# Nanobody recognition of NusB

The target was the transcription antitermination protein NusB from Leptotrichiaceae.

Target sequence: MTQREVRNEIFKILFEHEVVNSDIIARKDEVLETLKISNSKREFLENYLNNFMLNESEIIEKIKEKIKGWTFSRLATPEKVILKMAFFEILFEKVGHEIVINEAVELSKVYGDEKTKTFINGILADLIKDIDK

Starting nanobody, numbered sequentially along the chain: QVQLVESGGGSVQAGGSLRLSCAASGSISSFSQTGWYRQAPGKQRELVAAINFRGKTIYADFVKGRFTISRDNAKNTVYLQMNSLKPEDTAVYYCKAIGRGYGFFFPSESYWGQGTQVTVSS

Structure prediction before any mutation:
């Protein structure tokens, strides 16, 4: 299983959480029971989700700073999840900005449409300008 | 480099309390999280609680308010206060610290302690 495939599993867990308020910890354990995955990639998935949960309220605050709060509440589920993942990776995990943008665009192609991709790309470009200050 | 040393484990009657400590060596202020995991015989290791450098916390559902994770930055130590202990809480408890990741394709470094046994008898 590749790193991108592990990130797709993370996206699906967070998507479910966004839609039905599922227990991320319990769902992670269920998913890991069925995946054929190395110990290092298992640990990556667990660490990612734990850190995401620890920072989720701040992630949402940072997104709302870049878009109006009423716009955030009206976003489609894929847009909310992709933005949360990208903001988390840029702001809290210190992942390289170009990598995060490329992977967010790839998720947008799979789970969204052309409008999703354009919107995500624009928001992330604006976030990166503020970090570089 | 980073060493995590757990203490405070032992045997206790059901309904009792224990306080676990995880002392870190070196510079641990940059860790993204520190947490407690447990492994009962025949079971997989599972998250109990975690805390980040800003003091935000998460707990597994089975904790049900019985355990509290806390951090003393001056002592570079993370605690797990365990109250209302049940026989089902019997396990080896591990401290884990997680470094901040740089690359999307490389996992963050994880550091584990050796574990401390907690035994709860009925």
């Amino acid at each position: 299983m590749t790193q991108r495939e592990v990130r797709n599993e993370i996206f699906k867990i967070l998507f479910e959480h966004e839609v039905v308020n599922s227990d991320i910890i319990a769902r992670k354990d269920e998913v890991l029971e069925t995946l054929k995955i190395s110990n290092s990639k298992r640990e990556f998935l667990e660490n990612y989700l734990n850190n995401f949960m620890l920072n989720e309220s701040e992630i949402i605050e940072k997104i709302k700073e870049k878009i109006k709060g009423w716009t955030f509440s009206r976003l489609a589920t894929p847009e909310k999840v992709i933005l949360k993942m990208a903001f988390f990776e840029i702001l809290f995990e210190k992942v390289g900005h170009e990598i995060v943008i490329n992977e967010a665009v790839e998720l947008s192609k799979v789970y969204g449409d052309e409008k999703t991709k354009t919107f995500i790309n624009g928001i992330l470009a604006d976030l990166i300008k503020d970090i570089d200050k | 480099q980073v060493q995590l040393v757990e203490s405070g484990g032992g045997s206790v009657q059901a309904g009792g309390s224990l306080r676990l400590s995880c002392a870190a060596s070196g510079s641990i202020s940059s860790f993204s999280q520190t947490g407690w995991y447990r492994q009962a015989p025949g079971k997989q290791r599972e998250l109990v609680a975690a805390i980040n450098f800003r003091g935000k916390t998460i707990y597994a559902d089975f904790v049900k308010g019985r355990f509290t994770i806390s951090r003393d930055n001056a002592k570079n130590t993370v605690y797990l206060q365990m109250n209302s202990l049940k026989p089902e809480d019997t396990a080896v408890y591990y401290c884990k610290a997680i470094g901040r990741g740089y690359g999307f394709f490389f996992p963050s470094e994880s550091y584990w302690g050796q574990g401390t046994q907690v035994t709860v008898s009925s």

None of these binders was made or assayed, and all structures and outcomes are computed predictions.

## 1. F104S, F105L and F106Y

In the binder's CDR3, Phe104 lay against target Arg7, Val95, Ile99 and Glu103, with a backbone hydrogen bond to Gln3. Phe105 touched target Gln3 and Ile99, while Phe106 had no stable partner. Set against the starting design, the variant was predicted to be an equivalent binder, and the start remained the incumbent.

Ser104 only grazed NusB, but Leu105 settled against target Glu89, Val95 and Ile99, perhaps compensating for the missing ring.

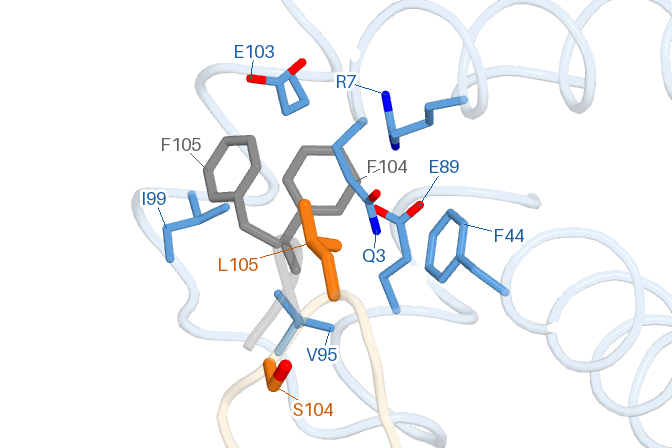
F104S and F105L near target Arg7, Val95 and Ile99, with old side chains gray, new ones orange and target residues blue. Here and below, any dashes link polar atoms that lie close in one sampled model; the text counts only contacts that most of the models share.

## 2. I58T, I98L and F104L

Ile58 in CDR2 rested on target Asn50, Met53 and Leu54. In CDR3, Ile98 met target Asn47, and Phe104 covered the target's Val95 and Ile99. The computed verdict was severe impairment of binding.

No reliable complex emerged. A smaller, polar threonine may serve the nonpolar Met53 and Leu54 poorly, although its effect was not isolated.

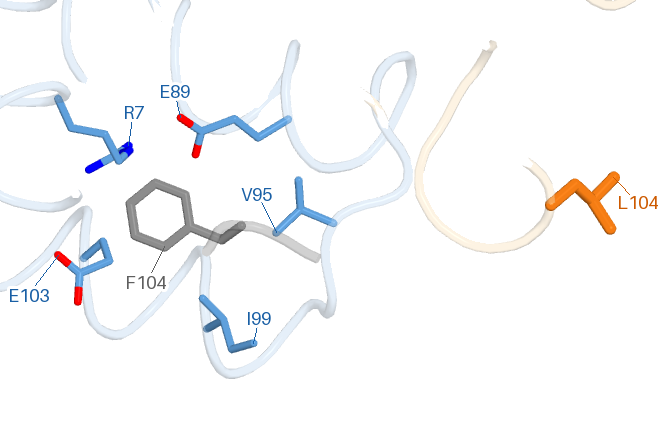
F104L, overlaid on the earlier pose, near target Arg7, Val95 and Ile99.

## 3. I98V, F105L and F106Y

Binder Ile98, which touched target Asn47, was shortened by one carbon. Phe105, against target Gln3 and Ile99, and the unengaged Phe106 were also replaced. The changes were predicted to favor complex formation strongly, and the variant became the incumbent.

Val98 still met Asn47, Leu105 kept Ile99, and Tyr106 stayed free. Binder Gln33 gained a hydrogen bond to the target's Asn47 backbone, and Tyr37 one to target Glu46, while some contacts around target Leu54 and Asn55 lapsed. Since variant 1 shared the other two replacements, the advantage probably involved Val98, the retained Phe104, or both.

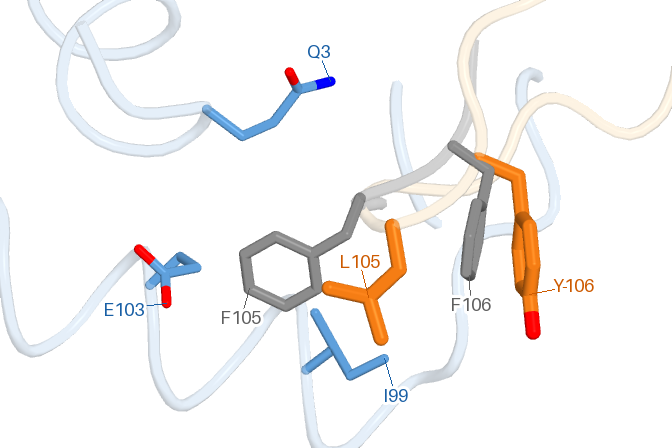
F105L and F106Y near target Gln3, Ile99 and Glu103.

## 4. K56R, Y59M and S108R

Binder Lys56 leaned on target Leu54, while Tyr59 and Ser108 merely brushed target Ile25 and Asn47, respectively. Predicted binding stayed put, and the incumbent was kept.

Arg56 and Arg108 formed salt bridges with target Glu58 and Glu93, respectively. Such surface ion pairs may only just repay the cost of displacing water.

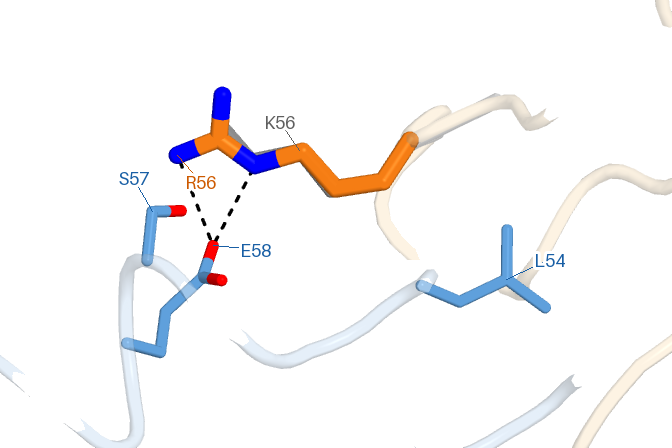
K56R beside target Leu54, Ser57 and Glu58.

## 5. S32Y, F104Q and P107N

Ser32 in CDR1 grazed target Asn51, Phe104 contacted target Gln3, Arg7, Ile99 and Glu103, and Pro107 had no lasting contact. Replacing them hurt modelled binding.

Tyr32 lay against Asn51 and hydrogen-bonded to target Glu93, but Gln104 scarcely reached NusB. Losing the ring's packing, and possibly the proline's rigidity, may have outweighed that gain.

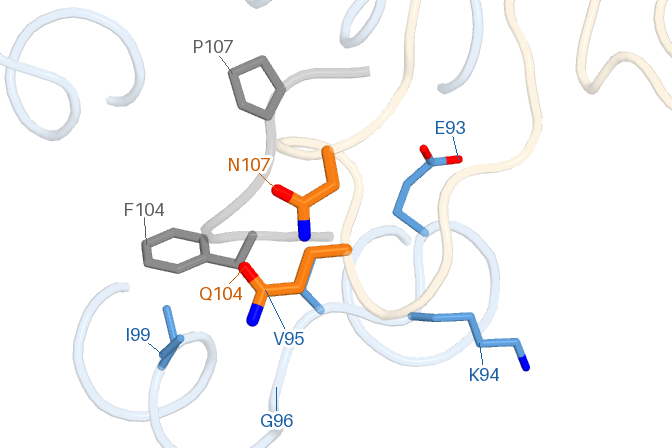
F104Q and P107N near target Glu93, Val95 and Ile99, with the old binder overlaid on the new pose.

## 6. I51P, K56M and Y102M

In CDR2, Ile51 skimmed target Leu54 and Lys56 rested on it. Tyr102 in CDR3 lightly touched target Glu93 through Val95. The predicted outlook for binding was strongly negative.

No dependable arrangement was found. Proline removes a backbone hydrogen-bond donor and may have distorted the strand leading into CDR2.

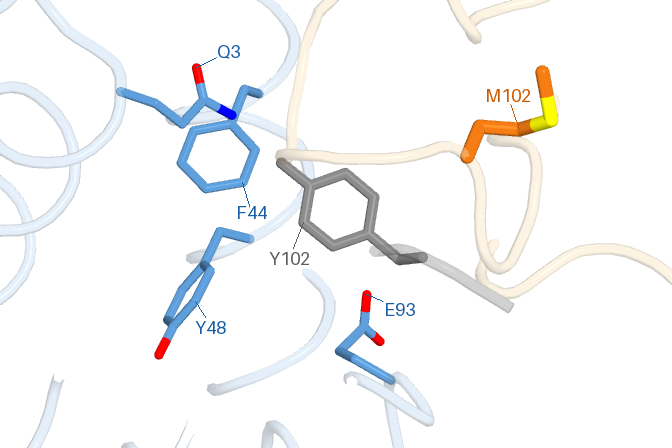
Y102M, overlaid on the earlier pose, near target Phe44, Tyr48 and Glu93.

## 7. I58T, G101T and F104Y

Binder Ile58 covered target Asn50, Met53 and Leu54, Gly101 brushed target Glu93 and Lys94, and Phe104 occupied the patch around target Ile99. Against the incumbent, the variant was predicted to be a much weaker binder.

It could not be placed reliably. Both variants bearing I58T fared this way, suggesting a need for nonpolar bulk there, though both also replaced Phe104.

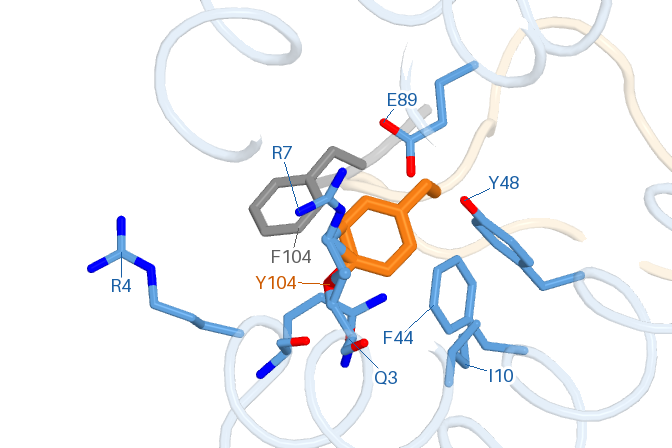
F104Y near target Gln3, Arg7, Phe44 and Glu89.

## 8. R54Y, T57H and V98R

Binder Arg54 formed a salt bridge with target Glu58, Thr57 grazed target Leu54, and Val98 sat against target Asn47. With these replacements introduced, the computed verdict was a large impairment.

No trustworthy complex was available to explain it. A long, charged arginine may not have fitted where valine met the target helix.

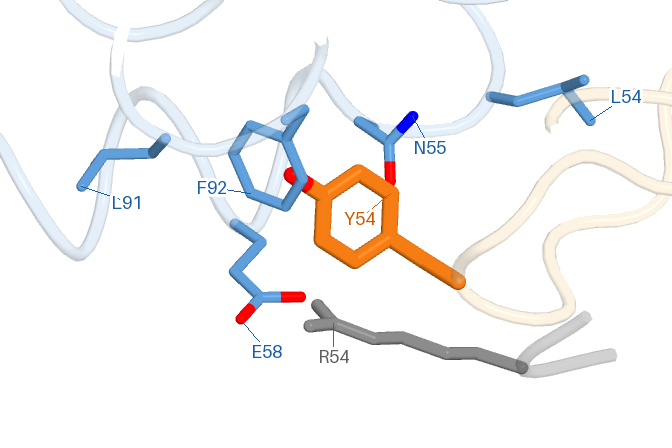
R54Y, overlaid on the earlier pose, near target Asn55, Glu58 and Phe92.

## 9. Y59R, K96R and S110L

Binder Lys96 paired with target Glu43 and hydrogen-bonded to target Asn47, while Ser110 hydrogen-bonded to both. Tyr59 skimmed target Ile25. Relative to the incumbent, the replacements were predicted to disfavor complex formation.

Arg96 reproduced the lysine's contacts and Arg59 remained peripheral, but Leu110 simply rested on Glu43. The lost serine hydrogen bonds were a plausible cause, although a cost from the bulkier Arg96 could not be excluded.

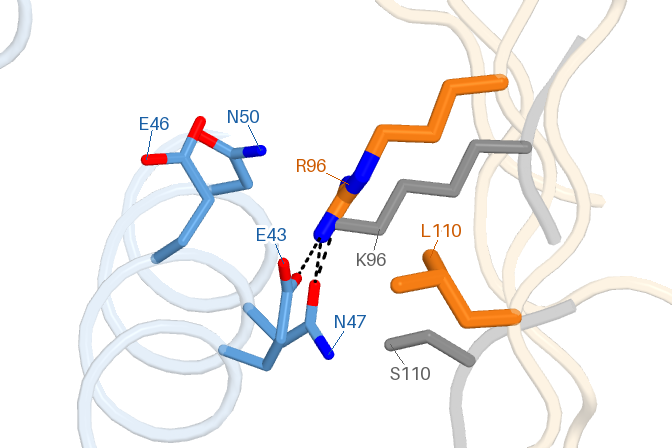
K96R and S110L beside target Glu43, Glu46, Asn47 and Asn50.

## 10. K96Y, G101R and Y102R

Binder Lys96 engaged target Glu43 and Asn47, whereas Gly101 and Tyr102 made glancing contacts around target Glu93 and Lys94. Predicted binding went up, and this variant became the incumbent.

Tyr96 hydrogen-bonded to target Asn50, and neither arginine found a firm partner. In the framework, Tyr37 lost its bond to target Glu46, but Gln44 gained hydrogen bonds to target Arg42 and the Asp29 backbone, along with packing against Glu33. A small reseating of the nanobody may thus have more than repaid the lost salt bridge, though no single replacement could be credited.

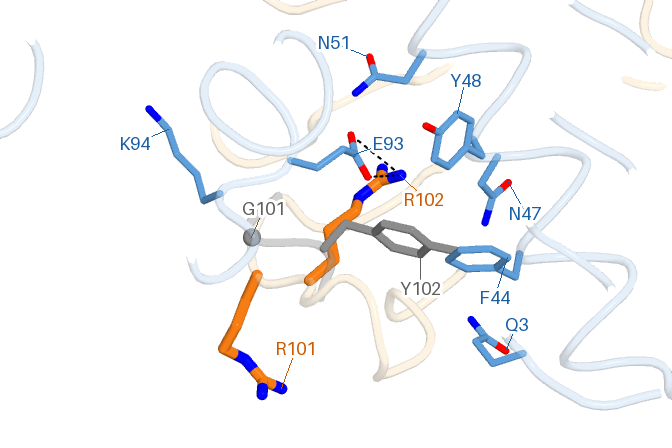
Y102R and G101R near target Tyr48, Asn51, Glu93 and Lys94.

## 11. Y96R, R102H and L105V

Binder Tyr96 bonded to target Asn50, Arg102 brushed target Glu93 and Lys94, and Leu105 now lacked a stable contact. Their replacement greatly hurt computed binding.

Arg96 restored the links to target Glu43 and Asn47, while His102 and Val105 were unengaged. Binder Gln44 lost both its hydrogen bonds, suggesting that the seating seen with Tyr96 was worth more than a salt bridge at that position.

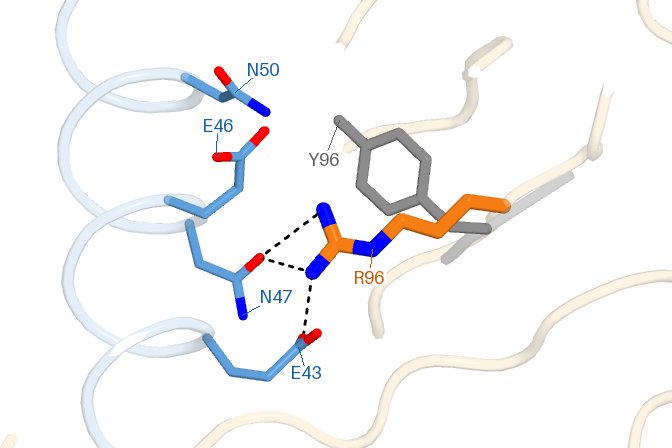
Y96R beside target Glu43, Asn47 and Asn50.

## 12. V98T, R102G and F104N

Binder Val98 touched target Asn47, Arg102 skimmed target Glu93 and Lys94, and Phe104 lay on target Val95 and Ile99. The modelled outlook for binding was negative.

Thr98 kept its packing and added a hydrogen bond to Asn47, but neither Gly102 nor Asn104 held on to NusB. Uncovering the nonpolar patch probably contributed, and glycine may have loosened the loop.

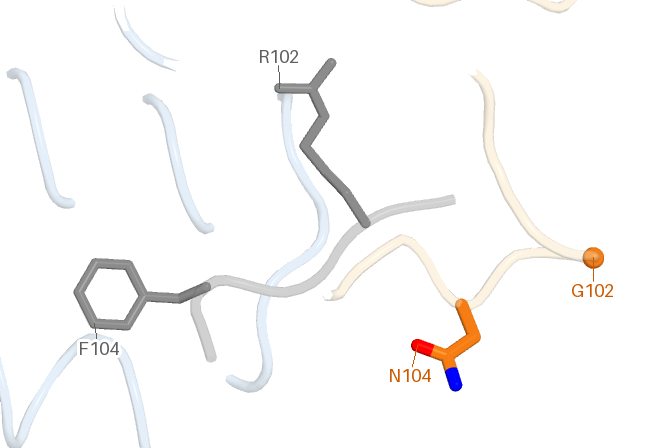
F104N and R102G, with the old binder overlaid on the new pose and no target residue near enough to draw.

## 13. N52D, Y59L and F104W

Binder Asn52 rested on target Leu54, Tyr59 grazed target Ile25, and Phe104 covered target Val95 and Ile99. The variant was predicted to be a weaker binder than the incumbent.

Asp52 and Leu59 kept the same neighbors, Trp104 shifted onto target Gly96 and Ile99, and new hydrogen bonds appeared elsewhere. The contacts did not explain the decline, though a charge beside nonpolar Leu54 could have been costly.

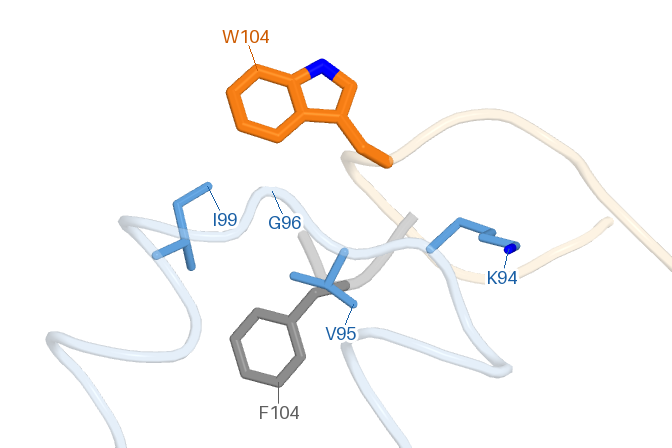
F104W near target Val95, Gly96 and Ile99, with the old binder overlaid on the new pose.

## 14. I51L, R54S and Y59R

Binder Arg54 hydrogen-bonded to target Asn55 and paired with target Glu58. Ile51 and Tyr59 lightly touched target Leu54 and Ile25, respectively. The computed verdict was essentially no change, and the incumbent stayed.

Leu51 and Arg59 remained marginal, and Ser54 gave up both polar contacts. Those contacts apparently contributed little net stability.

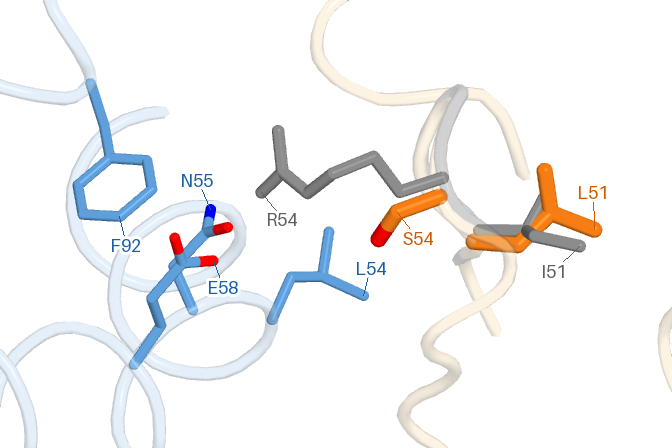
R54S and I51L near target Leu54, Asn55 and Glu58.

## 15. A50I, R54S and R102G

Binder Ala50 just reached target Leu54, Arg54 engaged target Asn55 and Glu58, and Arg102 brushed target Glu93 and Lys94. The replacements were predicted to disfavor complex formation strongly.

No convincing binding geometry emerged. Because R54S had been tolerated and R102G had accompanied a milder loss, crowding by the larger Ile50 was the likeliest, though unproven, cause.

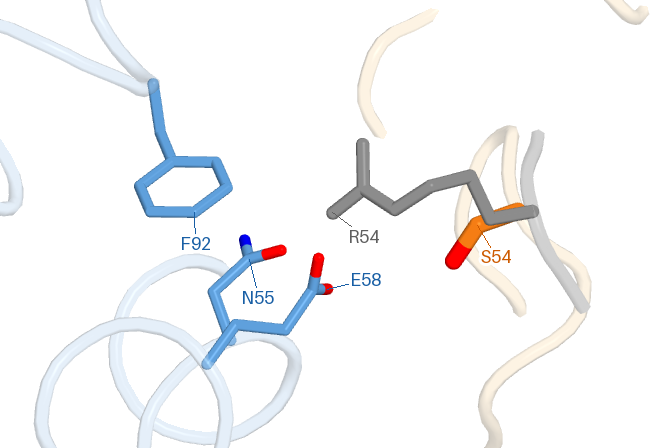
R54S near target Asn55, Glu58 and Phe92.

## 16. N52K, Y96I and G103D

Binder Asn52 lay against target Leu54, Tyr96 bonded to target Asn50, and Gly103 skimmed target Val95. Expected binding went sharply down.

The complex could not be modelled with confidence. Any of the three might have contributed: lysine brought charge toward Leu54, isoleucine lacked the tyrosine hydroxyl, and aspartate restricted a flexible loop position.

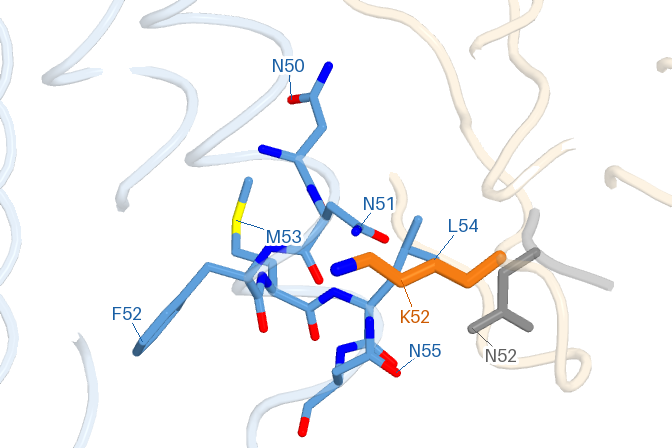
N52K, overlaid on the earlier pose, near target Asn51, Leu54 and Asn55.

## 17. Y59F, R102M and L105T

Binder Tyr59 grazed target Ile25, Arg102 brushed target Glu93 and Lys94, and Leu105 had no regular partner. Replacing them neither helped nor hurt predicted binding, so the incumbent was retained.

Phe59 still skimmed Ile25, Met102 was unengaged, and Thr105 just reached target Gln3. These positions were probably too peripheral for such changes to matter.

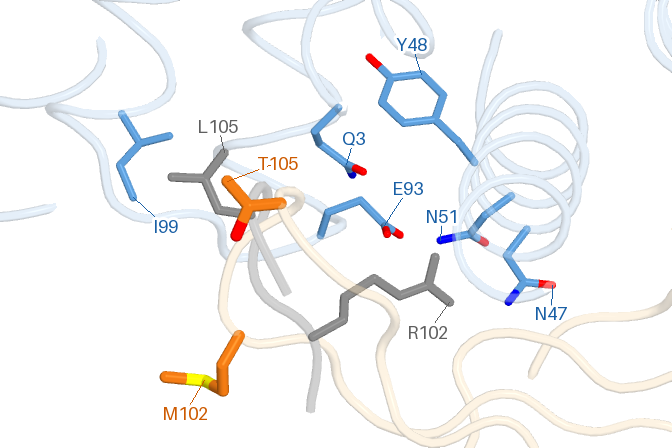
R102M and L105T near target Gln3, Glu93 and Ile99.

## What the predictions favor against NusB

The best design was variant 10, which carried K96Y, I98V, G101R, Y102R, F105L and F106Y and was predicted to bind far better than the start.

Final sequence: QVQLVESGGGSVQAGGSLRLSCAASGSISSFSQTGWYRQAPGKQRELVAAINFRGKTIYADFVKGRFTISRDNAKNTVYLQMNSLKPEDTAVYYCYAVGRRRGFLYPSESYWGQGTQVTVSS

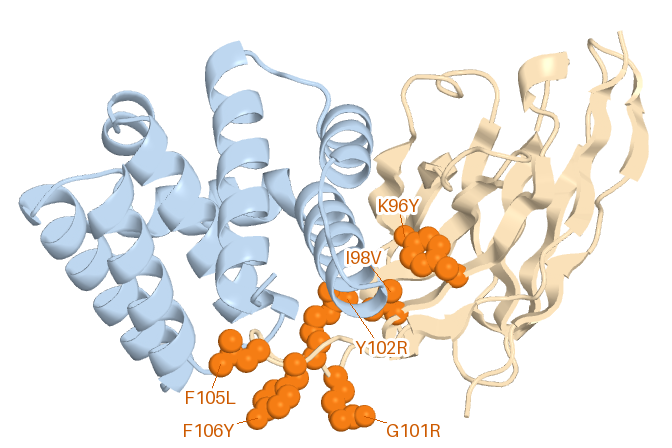
The final complex, with NusB pale blue, the nanobody pale orange and side chains that differ from the start as orange spheres.

The predictions favored neutral hydrogen-bonding groups along the target helix bearing Glu43, Asn47 and Asn50, supplied by binder Gln33, Tyr37, Tyr96, Ser110 and Trp112, with a compact Val98 alongside. Framework Gln44 extended this network to target Asp29 and Arg42. Nonpolar cover came from binder Leu47 on target Ile25, Ile58 on target Met53 and Leu54, and Phe104 on target Val95 and Ile99. Losing Phe104 was tolerated only when Leu105 took over that patch.

Because replacements always came in groups, the cautions remain inferences. The predictions argued against bulk at binder position 50, proline at 51, charge at 52, threonine at 58 and arginine at 96 or 98. Positions 59 and 105 appeared permissive, and salt bridges to target Glu58 or Glu93 brought no evident benefit. Overall, they favored preserving nonpolar packing and well-placed hydrogen bonds over adding ion pairs.